# Design review: a minibinder for a Pseudomonas tail fiber assembly protein

The target is a tail fiber assembly protein from Pseudomonas.

Target sequence: MYVQFDDETQAKIITVFSEPQDPEFWPNQGEVDEADQRYIDFLSLLTPSALVVAQAERDRLLGVAALAIAPLQDAVDLDEATDDEVALLKNWKTFRVAVNRVSQQAAYPEDIDWPVAPRLA

Starting binder: SVYESFLAKLRKLDLEGLLRYRKVFQENLKYYKEKARKDPEGPYIPVVEAIKLQISLVEMYIALRN

The predicted pose of the binder on its target:
Amino acid sequence: MYVQFDDETQAKIITVFSEPQDPEFWPNQGEVDEADQRYIDFLSLLTPSALVVAQAERDRLLGVAALAIAPLQDAVDLDEATDDEVALLKNWKTFRVAVNRVSQQAAYPEDIDWPVAPRLA
Amino acid sequence: SVYESFLAKLRKLDLEGLLRYRKVFQENLKYYKEKARKDPEGPYIPVVEAIKLQISLVEMYIALRN
């Protein structure tokens, strides 16, 4: 198995590859078998923490909001928005504010009350 | 965990670096999906799920750079 180690001590695997990579960009590469204890330890580190899961979901929802907001904001900026588009823009911006603030919830990151996206809910 | 170091690296990468990460992890996904298909009792299913999450994180940082 092609791997990347954390540093030159080769004590900890942090990445696996399908093939060797450019060592200037991906330093500390090596090759180990599936029975290597460092690989077994790496497998135990692959379960994402609640914080990692929360950050990924937050970033996903921010991306969804950005794609929805851009054309609505353009319509408003051009004085071409319908009343429904103005209301929808406000709903998407409210959603985006709530997504950015999930880290302020008392049970963050273990138990998050995610806001519901407007049109895509 | 491996994700804390990974996220720290992604935050520092410019768009070119993020595109390199996406390409490498897409190749990893293809390879490890095939290993998991050929050996479903092996240690590859958790690796495939981890790579999927890593790709999702890279793609979102790419979107934030644009």

All structures and binding outcomes here are computed predictions, not measurements.

## 1. p.Leu64Val

Binder Leu64, in helix 3, has no consistent target contact. Looking at p.Leu64Val, the predicted binding verdict is strongly unfavorable. Valine only grazes target Gly63 and Leu67, which does not explain the loss. The starting design remains the parent, the best design so far.

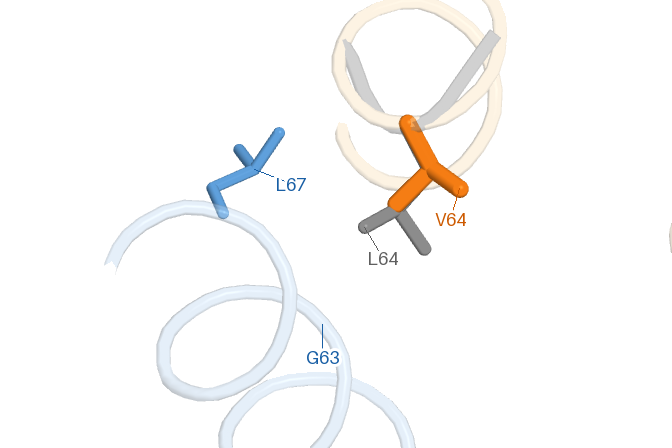
Overlay of p.Leu64Val near target Gly63 and Leu67, with the old side chain gray, the new one orange and target residues blue. The close-ups each come from a single predicted structure, whose polar contacts are dashed; the text follows the consensus of the predictions, so the two can differ.

## 2. p.Ala50Trp

Binder Ala50, in helix 3, rests against target Leu46. With p.Ala50Trp, predicted binding weakens sharply. No reliable bound arrangement emerges, perhaps because an indole cannot fit where a methyl group sits.

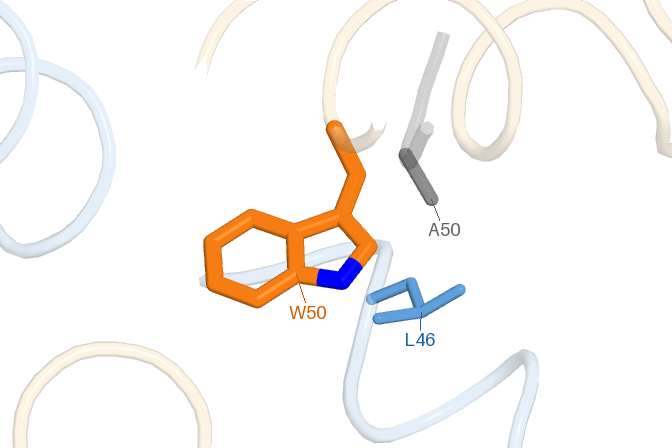
p.Ala50Trp beside target Leu46.

## 3. p.Gly17Trp

Binder Gly17, in helix 2, just brushes target Phe25. The p.Gly17Trp variant is modelled as a much looser binder than the parent. Its placement on the target is uncertain; the large ring may prevent the close approach that glycine allows.

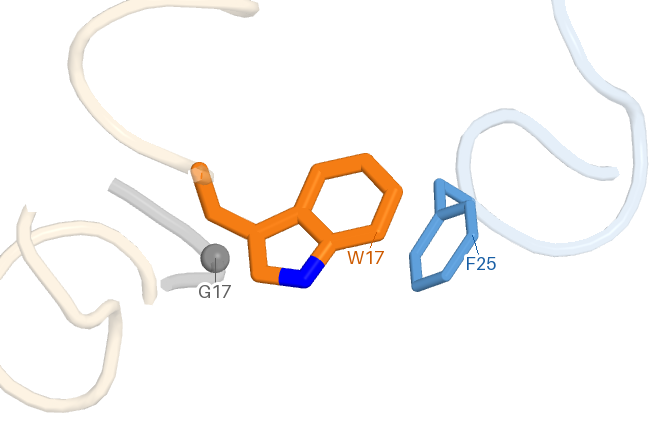
p.Gly17Trp beside target Phe25.

## 4. p.Tyr44Asn and p.Val47Ile

In binder helix 3, Tyr44 lies against target Glu34 and hydrogen-bonds to it, while Val47 skims target Val16, Tyr39, Leu43 and Leu46. Following both changes, the complex shows essentially unchanged predicted binding, and neither is kept.

Asn44 scarcely reaches target Glu34, whereas the longer Ile47 settles against target Val16 and Tyr39. Elsewhere, binder Tyr3 loses its hydrogen bond to the target Leu46 backbone, and binder Ser5 gains one to target Asp6. Gains and losses may cancel.

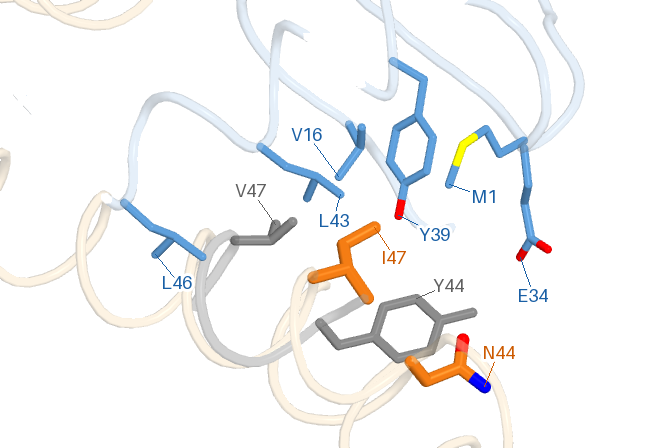
p.Tyr44Asn and p.Val47Ile with target Val16, Glu34, Tyr39, Leu43 and Leu46.

## 5. p.Pro43Ala

Binder Pro43, in the loop before helix 3, lightly touches target Tyr39 and Leu43. After p.Pro43Ala, the binder is predicted to bind tighter, and this variant becomes the parent. Ala43 has no lasting target contact to account for the gain. Removing proline's backbone constraint may let the neighboring helix seat better.

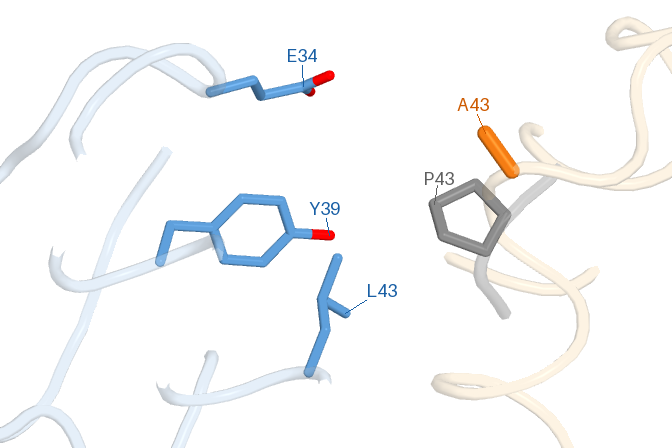
p.Pro43Ala near target Glu34, Tyr39 and Leu43.

## 6. p.Tyr61Glu

Binder Tyr61, in helix 3, leans on target Asp59 and hydrogen-bonds to it. As for p.Tyr61Glu, predicted binding suffers. Glu61 makes no stable contact, the binder shifts, and binder Arg11 loses its salt bridge to target Asp59. Repulsion between the glutamate and that aspartate is a plausible cause.

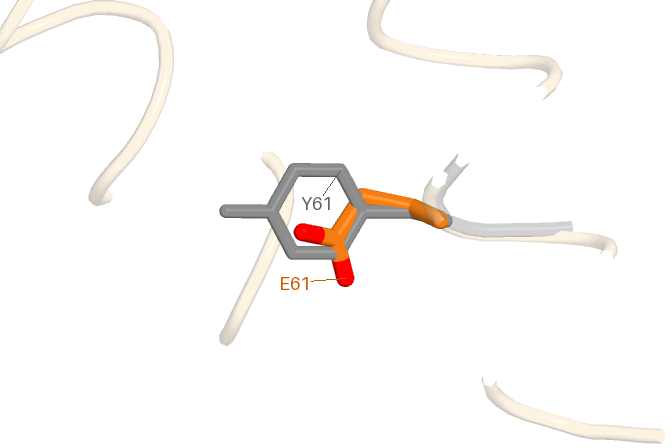
Overlay of p.Tyr61Glu, with no target residue near enough to draw.

## 7. p.Ala50Asn

The methyl group of binder Ala50 meets target Leu46. Looking at p.Ala50Asn, the computed verdict is strongly unfavorable. Asn50 still meets that leucine, but binder Phe25 leaves target Thr15. A polar amide is probably costly to bury here, and the tryptophan result also suggests limited room.

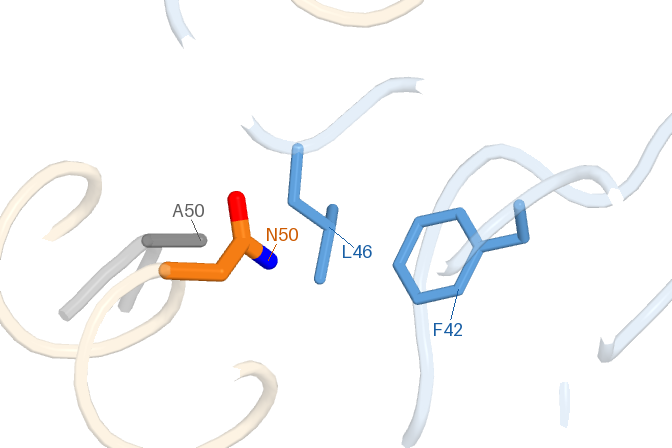
p.Ala50Asn with target Phe42 and Leu46.

## 8. p.Val24Thr

Binder Val24, in helix 2, nestles among target Phe17, Gln21 and Trp26. With p.Val24Thr, predicted binding holds steady, and the parent keeps valine. The similarly shaped threonine retains those contacts and adds a hydrogen bond to target Gln21, which may only repay the cost of taking its hydroxyl out of water.

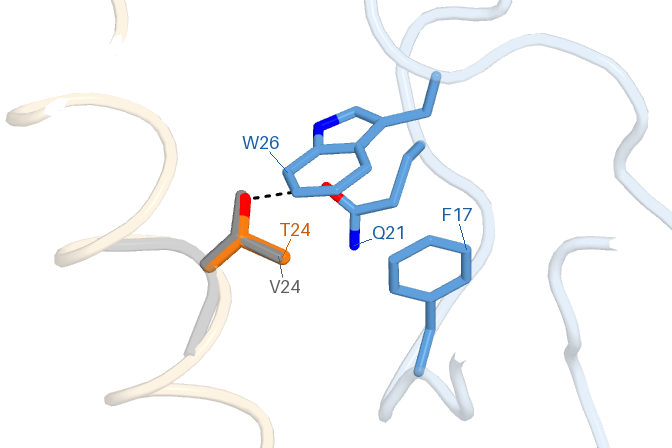
p.Val24Thr among target Phe17, Gln21 and Trp26.

## 9. p.Leu64Val

In the current parent, binder Leu64 sits against target Gly63. Here p.Leu64Val gives a binder predicted to be tighter than the parent, and it is carried forward. Valine keeps the contact, and binder Met60 gains one with target Ala56, so the shorter side chain may let helix 3 settle closer. Only p.Pro43Ala separates this from variant 1: a change's effect can depend on a residue far away in sequence.

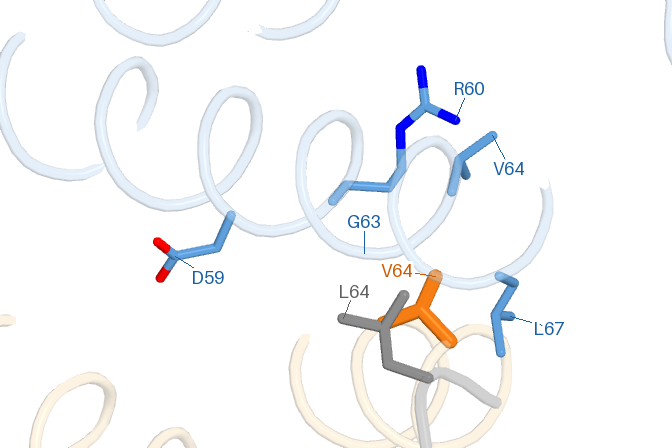
p.Leu64Val with target Asp59, Arg60, Gly63, Val64 and Leu67.

## 10. p.Tyr32Val

Binder Tyr32, in helix 2, covers target Met1 and Val16. Following p.Tyr32Val, the complex shows severely impaired predicted binding. The binder cannot be placed with confidence. Valine probably lacks the reach and broad face needed to cover this nonpolar patch.

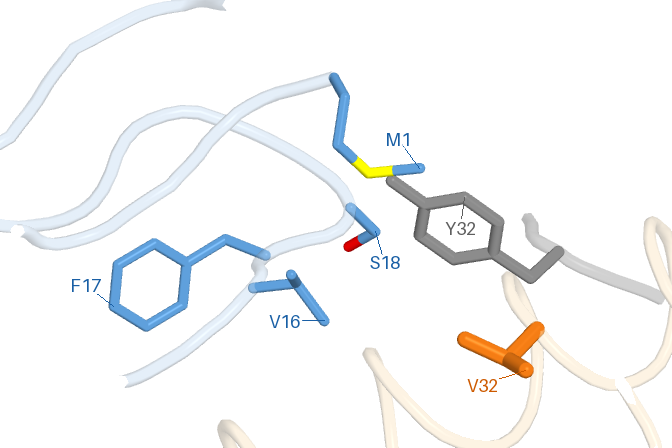
p.Tyr32Val with target Met1, Val16, Phe17 and Ser18.

## 11. p.Tyr3Lys and p.Arg20His

Binder Tyr3, in helix 1, hydrogen-bonds to the target Leu46 backbone and lies across target Leu46, Thr47, Pro48 and Val52. Binder Arg20, in helix 2, contacts target Phe25. After both changes, the binder is expected to bind far more loosely.

Lys3 merely brushes target Leu45, while His20 keeps the target Phe25 contact and adds packing and a hydrogen bond with target Trp26. The binder shifts, breaking its Arg11 salt bridge to target Asp59. Losing the tyrosine ring may contribute, but neither change is tested alone.

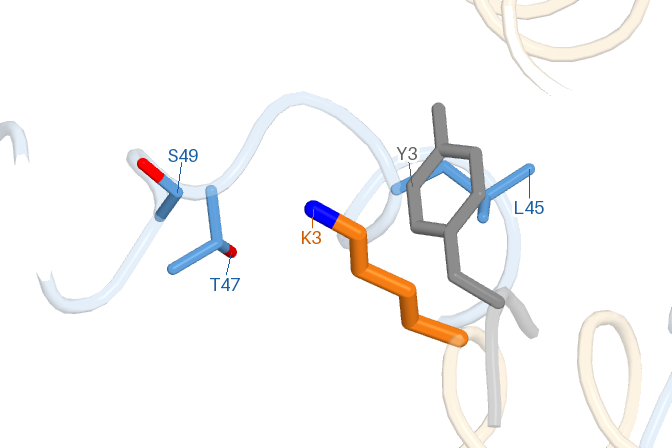
Overlay of p.Tyr3Lys near target Leu45, Thr47 and Ser49.

## 12. p.Val24Tyr

Binder Val24 occupies the space between target Phe17, Gln21 and Trp26. In the case of p.Val24Tyr, modelled binding suffers greatly. Tyr24 keeps these neighbors and hydrogen-bonds to the target Ser18 backbone, but the binder moves, and its Tyr3 loses its backbone hydrogen bond and its contacts with target Thr47 and Pro48. Since threonine is tolerated, excess bulk is the likely problem.

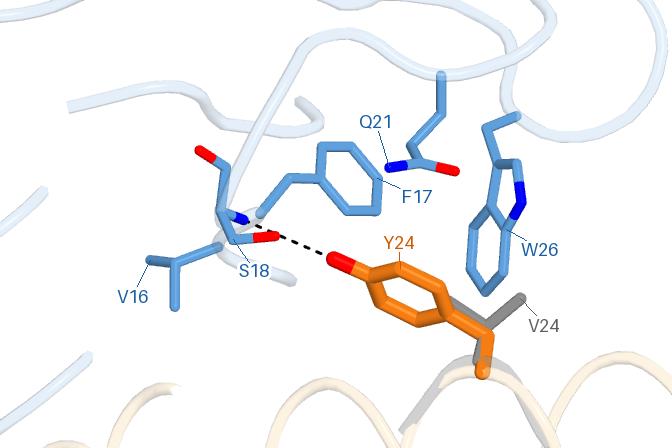
Overlay of p.Val24Tyr with target Phe17, Ser18, Gln21 and Trp26.

## 13. p.Tyr44Lys

Binder Tyr44 both packs against and hydrogen-bonds to target Glu34. Looking at p.Tyr44Lys, the predicted verdict is strongly unfavorable. Lys44 forms a salt bridge with that glutamate, but binder Tyr3 loses its hydrogen bond and binder Leu13 leaves target Phe25. A flexible charge pair may position the binder less well than the ring does.

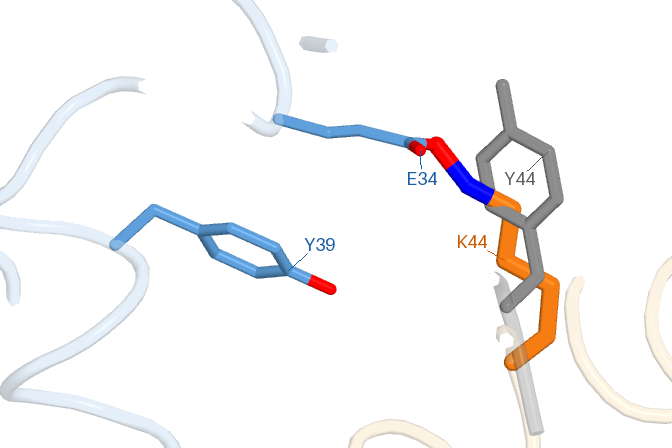
p.Tyr44Lys with target Glu34 and Tyr39.

## 14. p.Ser1Tyr

Ser1, at the binder's N terminus, makes glancing contact with target Lys12 and Val52. With p.Ser1Tyr, predicted binding weakens. Tyr1 rests on target Leu45, and binder Glu4 reaches target Val52. These added contacts leave the decline unexplained.

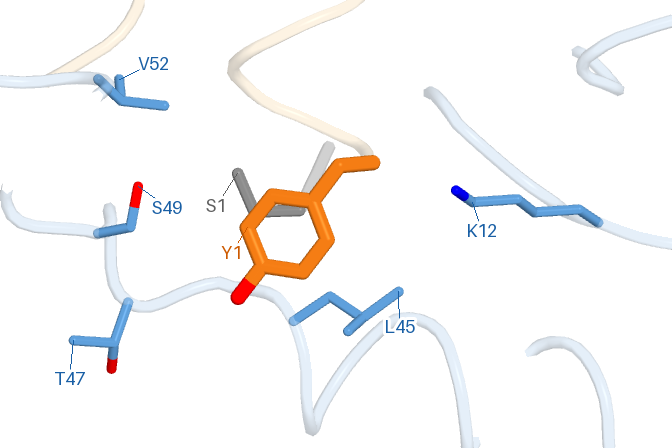
p.Ser1Tyr near target Lys12, Leu45 and Val52.

## 15. p.Val64Phe

Binder Val64 touches target Gly63. The p.Val64Phe variant is computed to be about as tight a binder as the parent, so valine stays. The ring spreads over target Arg60, Gly63, Val64 and Leu67, while binder Met60 loses target Ala56. Broader coverage may be offset by poorer seating one helical turn away.

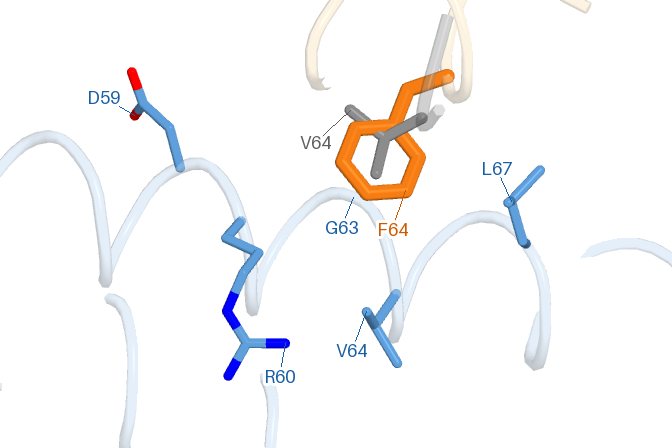
p.Val64Phe with target Arg60, Gly63, Val64 and Leu67.

## 16. p.Tyr44Arg

Binder Tyr44 offers target Glu34 both packing and a hydrogen bond. Following p.Tyr44Arg, the modelled complex shows impaired binding. Arg44 makes a salt bridge to the glutamate, and helix 1 contacts rearrange, with binder Tyr3 trading target Leu46 for Leu45. The loss is smaller than with lysine, but charge pairing again seems a poor substitute for tyrosine's fit.

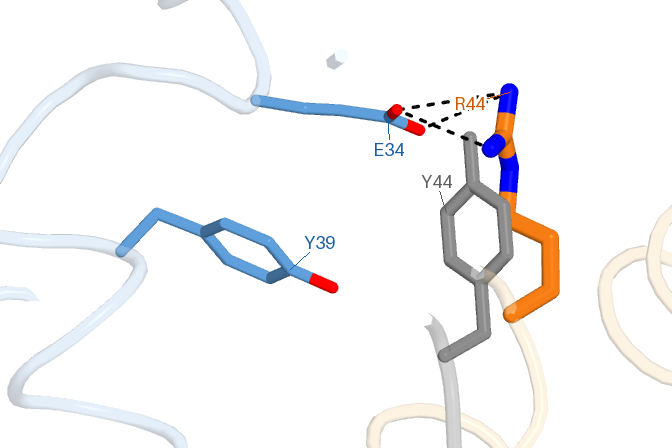
p.Tyr44Arg with target Glu34 and Tyr39.

## 17. p.Gly17Ile

Binder Gly17 lies just within reach of target Phe25. After p.Gly17Ile, the binder is predicted to bind much more loosely. Ile17 now presses on that ring, while binder Leu13 and Tyr21 lose contact with it. As with tryptophan, a bulky side chain probably takes up space the target ring needs.

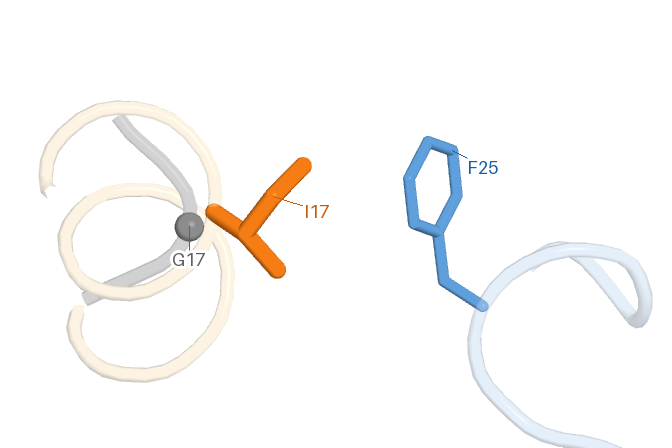
p.Gly17Ile beside target Phe25.

## 18. p.Leu15Val and p.Leu53Phe

Binder Leu15, in helix 2, has no persistent target contact; binder Leu53, in helix 3, meets target Pro48. On the matter of this pair, predicted binding improves, and both changes enter the parent.

Val15 likewise makes no regular contact. Phe53 spans target Pro48 and Val52, although binder Tyr3 gives up target Thr47. An aromatic face plausibly suits this nonpolar patch, but p.Leu15Val could contribute through the binder's fold, so the credit stays with the pair.

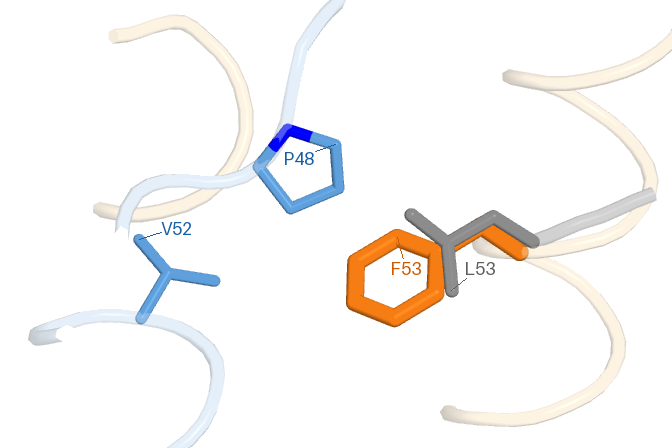
p.Leu53Phe with target Pro48 and Val52.

## 19. p.Glu4Phe and p.Glu27Ser

Binder Glu4, in helix 1, contacts target Val52; binder Glu27, in helix 2, sits near the like-charged target Glu19. Looking at these changes together, the predicted verdict is unfavorable, and the parent stands.

Phe4 covers target Leu51, Val52 and Gln55, and Ser27 hydrogen-bonds to target Ser18. However, binder Val2 leaves target Phe42 and Leu45, and binder Phe25 leaves target Thr15. The lost packing may outweigh the gains, though the two changes cannot be judged separately.

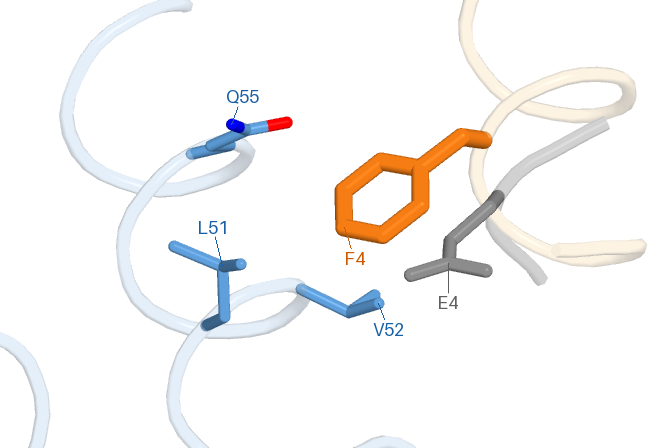
p.Glu4Phe with target Leu51, Val52 and Gln55.

## The final design and what the target wants

The best design is variant 18, carrying p.Leu15Val, p.Pro43Ala, p.Leu53Phe and p.Leu64Val. It is predicted to bind far better than the starting design, with a confidently modelled interface.

Final binder: SVYESFLAKLRKLDVEGLLRYRKVFQENLKYYKEKARKDPEGAYIPVVEAIKFQISLVEMYIAVRN

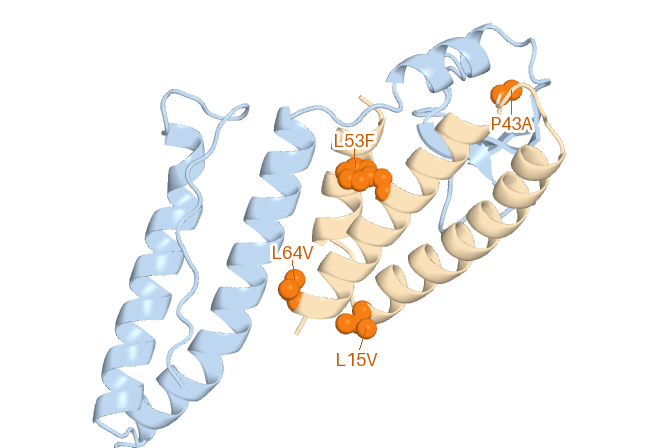
The final complex, with the target pale blue, the binder pale orange and side chains that differ from the start as orange spheres.

Along binder helix 2, the predictions favor small residues flanked by larger ones. Gly17 appears to leave room for target Phe25 to meet binder Leu13, Arg20 and Tyr21. Binder position 24 suits valine or threonine against target Phe17, Gln21 and Trp26. Binder Tyr32 covers target Met1 and Val16, and binder Asn28, never varied, hydrogen-bonds to the target backbone at Val16 and Ser18.

On helices 1 and 3, they favor nonpolar packing against the target stretch from Phe42 to Val52, supplied by binder Val2, the rings of Tyr3 and Phe53, and a small Ala50. Target Glu34 and Asp59 pair with binder Tyr44 and Tyr61, respectively, and binder Arg11 adds a salt bridge to the aspartate. Alanine is preferred to proline at binder position 43, and with it in place, valine and phenylalanine serve about equally at 64.

The predictions argue against bulk at binder positions 17 and 24, larger or polar residues at 50, a short side chain at 32, positive charge at 44 and negative charge at 61. New local contacts often come with losses elsewhere, so each change is best judged across the whole interface of its own parent.